Designing a minibinder against a Prevotellaceae BFN domain

The target is a BFN domain-containing protein from Prevotellaceae: MIKTRLKFYNVSEIVGGMDIGLLVLTDEAMTRQLSITCDKNMVKAFSLRMNHAPGVERLLPEALGRLLRQEGHHFEIHIHSIVDGIYKTLLIDTDTLETVDIRVSDAVLFAQTNDFPIYIEEELMSNQSTPFDAEQPNRLSLPINALSNKMLKMALEKSINIEDYKMAEYLNEELKRRKNKTE

The starting minibinder is: MLSERRLRKAAELGRELLEKLGIRPTVKKYGGDTYFLEPTAPEEAFEDDDYSSPAFIRAALLAAFILWLMS

The site centers on a target strand around L142. The binder's second strand pairs with it, while its third helix lies against target I14, M18, L140 and A155. All structures and binding changes here are computational predictions, not observations. Each design modifies the running best, initially the starting sequence, and is compared with it.

What does M70I do in the binder's third helix? Predicted affinity is about the same. Methionine rests against target G16, G17 and M18, whereas isoleucine only grazes M151, M154 and A155, suggesting that the original contacts matter little. M70 stays.

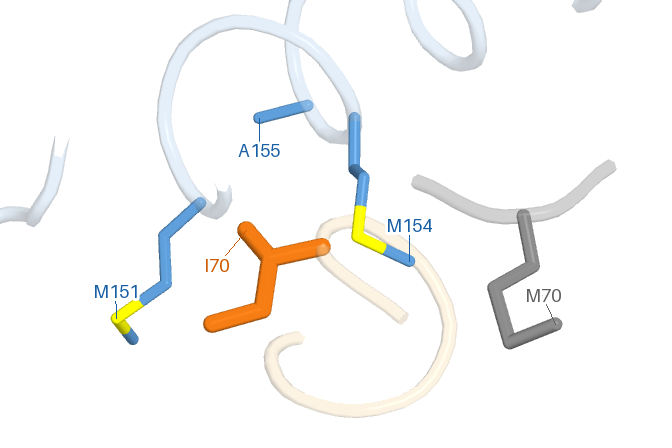
M70I near target M151, M154 and A155, with the old binder overlaid on the new pose, the old side chain gray, the new orange and target residues blue. Throughout, dashed lines are the polar contacts of just the one model drawn; only those that persist from model to model count as bonds in the text.

How does Y35I fare in the loop before the second strand? It ranks lower and is dropped. Tyrosine lies against target Y170 and forms a backbone hydrogen bond with I144. The isoleucine design cannot be placed reliably, so the cause is uncertain, though branching close to the backbone may be awkward here.

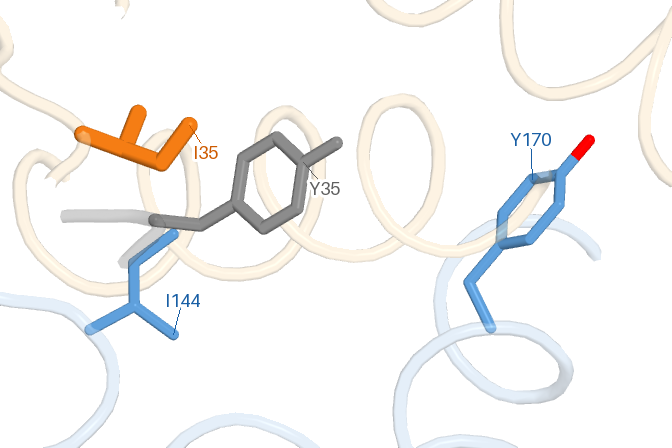
Y35I with target I144 and Y170.

What about L18Y in the first helix? Predicted affinity is much higher, making this the running best. Leucine has no consistent target contact, while the longer tyrosine just reaches target K158. Binder M1 also meets target S47 and M50, and binder L7 meets E13. The light K158 contact hardly explains the gain, so the helix may be settling differently.

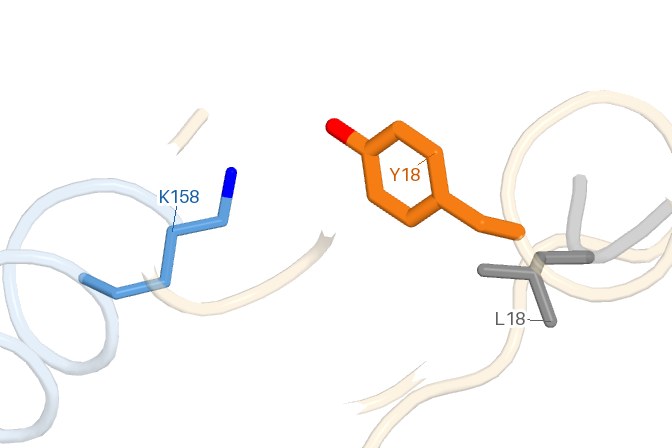
L18Y with target K158.

What happens with E38T in the second strand and L62F in the third helix? The pair is predicted to boost binding and is kept. Threonine preserves glutamate's contacts with target R139 and S141. Phenylalanine adds target I20, G21 and L22 to leucine's I14 and L140, and binder P39 gains a backbone bond to L140. Better hydrophobic filling and threonine's preference for strands could both contribute.

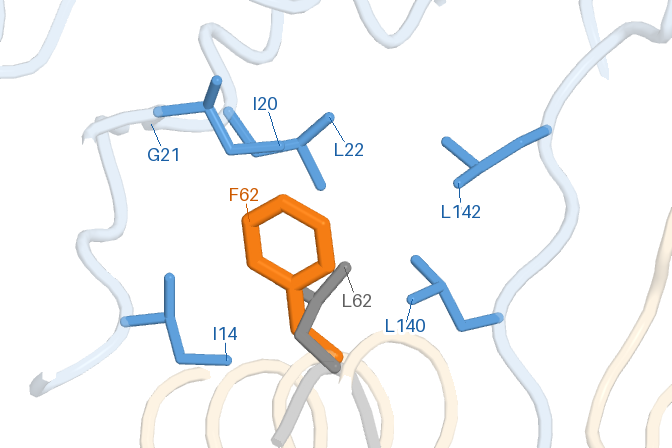
L62F with target I14, I20, G21, L22, L140 and L142.

Does P39V matter in the second strand? It ranks higher and becomes the running best. Both residues form a backbone bond with target L140, and valine loses proline's side-chain contact there, so contacts do not explain the gain. Valine probably suits the extended backbone better.

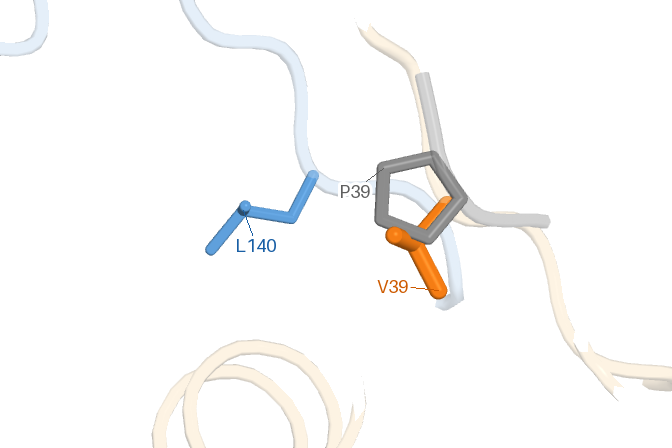
P39V with target L140.

What follows from V39D with R58M in the third helix? Predicted affinity is much lower, with no dependable pose, and both are discarded. Valine pairs with target L140 and arginine touches L22. Aspartate is a poor strand former and may disrupt pairing, but neither substitution is tested alone.

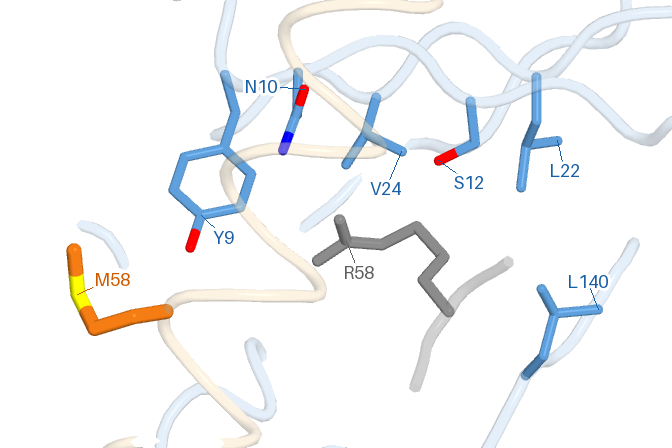
R58M overlaid on the earlier pose, with target Y9, N10, S12, L22, V24 and L140.

How does V27P affect the first strand? The ranking hardly moves, and valine stays. Proline touches the same target residues, M167 and Y170, so a compact nonpolar side chain seems sufficient.

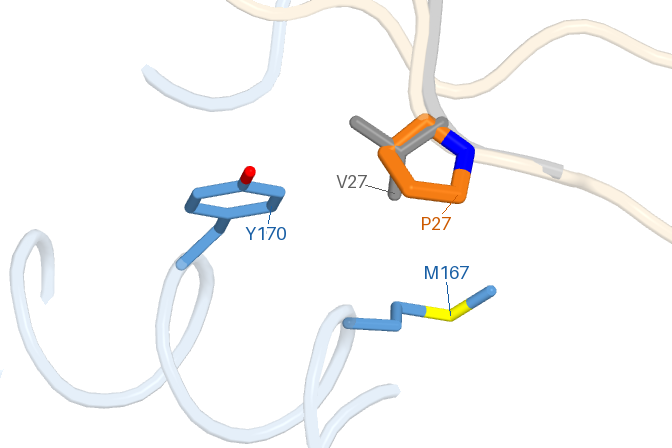
V27P with target M167 and Y170.

What does Y35E do? Predicted affinity is essentially unchanged, and tyrosine remains for now. Glutamate keeps the backbone bond to target I144 and the contact with Y170. An aromatic ring appears unnecessary here.

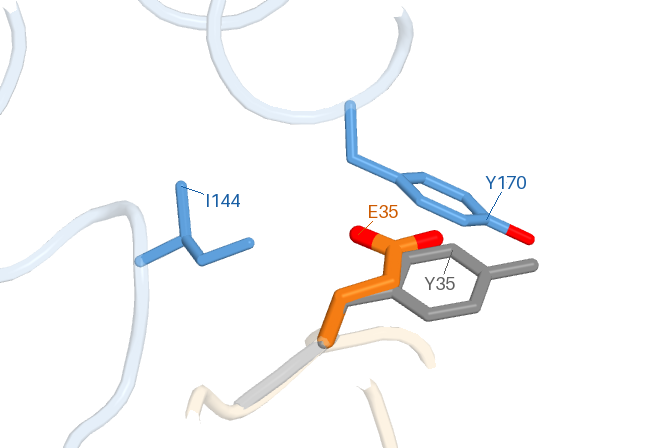
Y35E with target I144 and Y170.

What if Y35F accompanies L7K and L21Y in the first helix? The design ranks level with the running best and is set aside. Lysine adds a salt bridge to target E13, although binder E4 now sits near that same negative charge. Position 21 makes no lasting contact with either side chain, and phenylalanine reproduces tyrosine's contacts with target I144 and Y170.

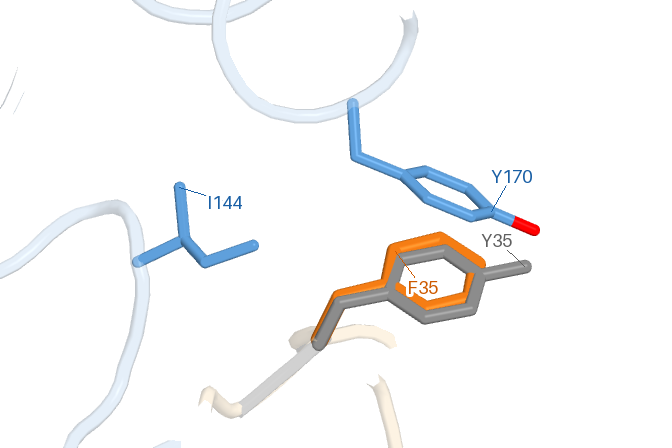
Y35F with target I144 and Y170.

How do A55V, I66L and M70L fare in the third helix? Predicted binding holds steady, and none is kept. Like alanine, V55 only brushes the target near N10. L66 retains target I14 but loses M18, while L70 retains M18 and trades G17 for M154. This face seems tolerant of conservative hydrophobic swaps.

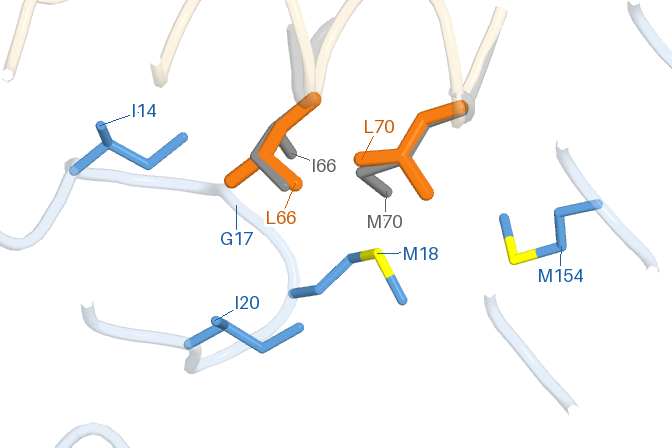
M70L and I66L with target I14, G17, M18, I20 and M154.

What comes of V27L, F36P and L37F in the two strands? They are predicted to diminish binding greatly, leave the pose uncertain, and are dropped. In the running best, V27 touches target M167 and Y170, F36 spans Q128, T130 and S141 to P143, and L37 pairs with L142. Proline removes a broad ring and a backbone NH, and the larger residues may crowd M167, but these effects cannot be separated.

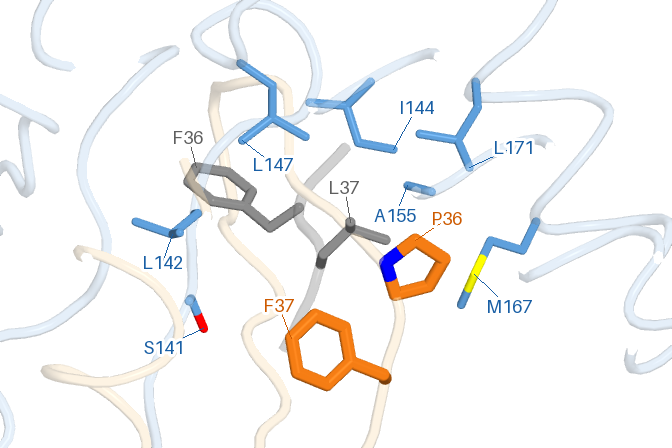
F36P and L37F overlaid on the earlier pose, with target S141, L142, I144, L147, A155, M167 and L171.

What about A11T in the first helix, with Y35E and R58L? Predicted affinity is higher, and all three carry forward. Alanine only skims target V15, whereas threonine contacts I14 and V15 and hydrogen-bonds to the V15 backbone. Leucine adds target N10, S12 and V24 to arginine's L22, suiting a partly hydrophobic patch, and binder R24 gains a salt bridge to D164. E35 keeps tyrosine's contacts and was neutral alone, so the gain probably involves one or both of the others.

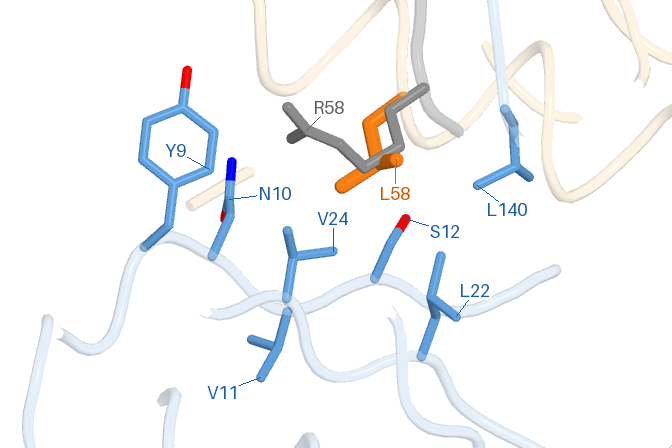
R58L with target Y9, N10, V11, S12, L22, V24 and L140.

Do D33T in a loop and L67E in the third helix change anything? Predicted affinity stays about level, so neither is kept. Threonine hydrogen-bonds to target N127, which aspartate only grazes, but glutamate gives up leucine's contact with target I14, and the salt bridge from binder R24 disappears. Gains and losses may cancel.

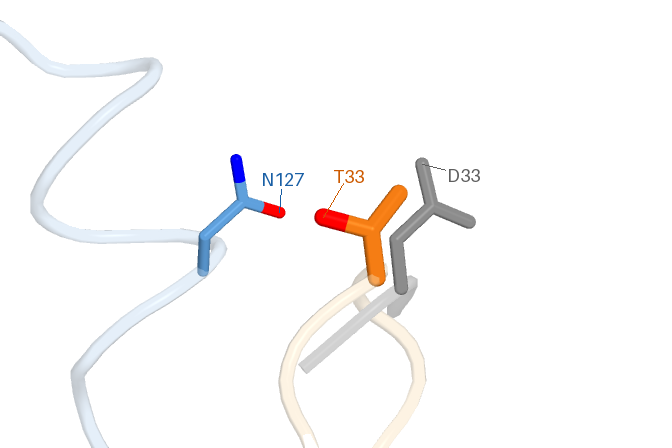
D33T with target N127.

How does A41Q behave just past the second strand? It is predicted to diminish binding, and alanine stays. Glutamine retains backbone pairing with target N138 and adds side-chain contact, but binder L58 loses target N10 and S12 and picks up P137. The extra bulk may shift the neighboring helix.

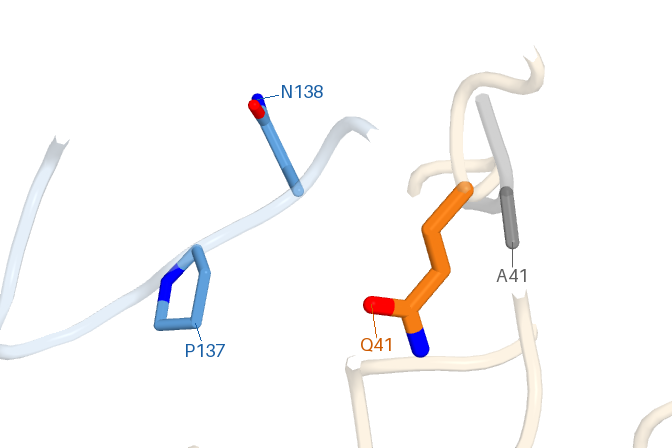
A41Q with target P137 and N138.

What is the effect of Y30F in the loop after the first strand? It ranks about the same and is not adopted. The ring still lies against target T130 and P131, losing the hydrogen bond to S141 and touching R139 instead. The hydroxyl appears dispensable.

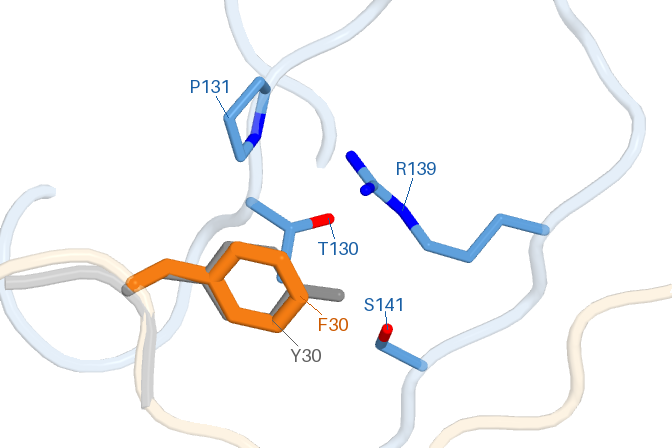
Y30F with target T130, P131, R139 and S141.

What happens with T34V, V39H and E43A? The design ranks far lower, lacks a trustworthy pose, and is discarded. Valine has no hydroxyl to replace the bond from binder T34 to the target N127 backbone, and histidine may disturb pairing with L140. E43, in the second helix, only skims target Q136 and N138. No single cause is established.

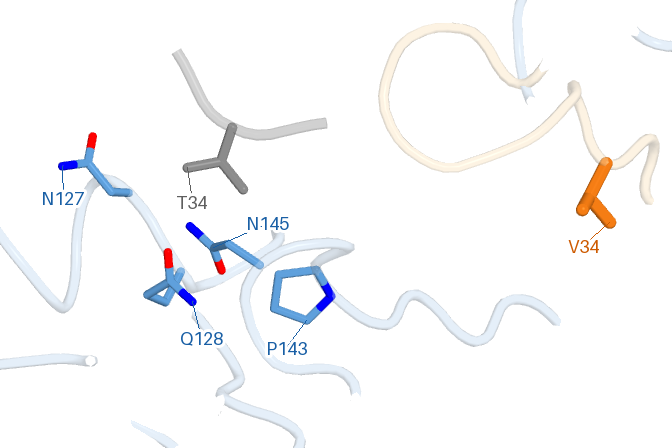
T34V overlaid on the earlier pose, with target N127, Q128, P143 and N145.

How does L37T fare alone? Predicted affinity is much lower, with no reliable placement, so leucine stays. Besides pairing with target L142, leucine nestles against I144 and M167. Threonine is shorter and polar, and probably leaves this hydrophobic space poorly filled.

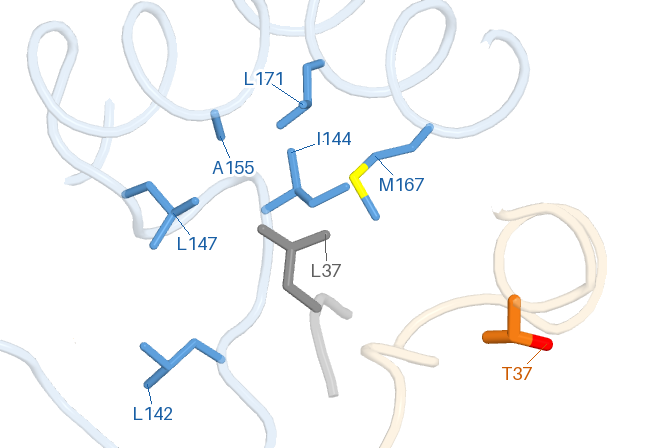
L37T overlaid on the earlier pose, with target L142, I144, L147, A155, M167 and L171.

What do R8N, R24D and V39D do together? They are predicted to diminish binding sharply, give no credible pose, and are dropped. Binder R8 touches target V15, and R24 touches I162 and forms a salt bridge with D164, which aspartate would likely repel. V39D again alters the residue paired with target L140. It is a suspect in two lower-ranking designs, but is never isolated.

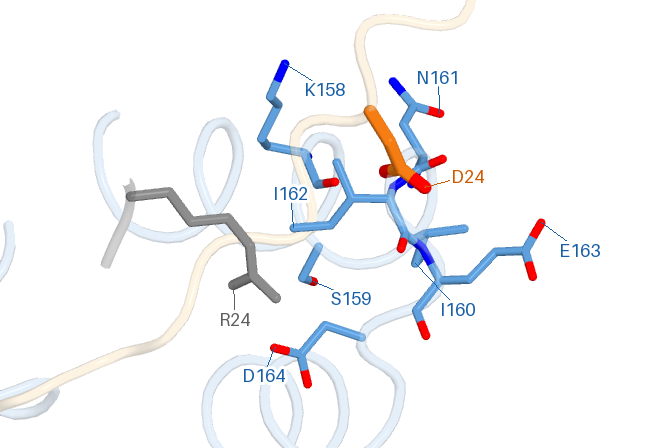
R24D overlaid on the earlier pose, with target K158 through D164.

The overall best design carries A11T, L18Y, Y35E, E38T, P39V, R58L and L62F. It ranks far higher than the start, and its interface is predicted with confidence: MLSERRLRKATELGRELYEKLGIRPTVKKYGGDTEFLTVTAPEEAFEDDDYSSPAFILAALFAAFILWLMS

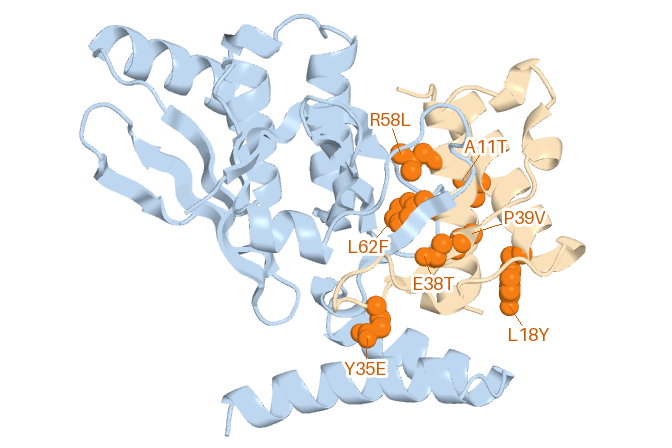
The final complex, with the target pale blue, the binder pale orange and side chains that differ from the start as orange spheres.

The predictions favor a binder whose positions 35, 37, 39 and 41 pair through their backbones with target I144, L142, L140 and N138. Along this stretch they favor leucine at 37, valine at 39 and a small residue at 41, with F36 lying across the target strand and a hydroxyl at 34 facing N127. Position 35 accepts tyrosine, phenylalanine or glutamate.

On the helices, tyrosine at 18 has the clearest support and ends up hydrogen-bonded to target K158. Hydrophobic L58 and F62 near target L22, and T11 beside V15, belong to higher-ranking combinations, while R24 complements target D164. Positions 27, 30, 66 and 70 tolerate the nonpolar swaps tried.

The predictions argue against isoleucine at 35, threonine at 37 and glutamine at 41. With less certainty, because other substitutions came with them, they also discourage proline at 36, phenylalanine at 37, aspartate or histidine at 39, and a negative charge at 24.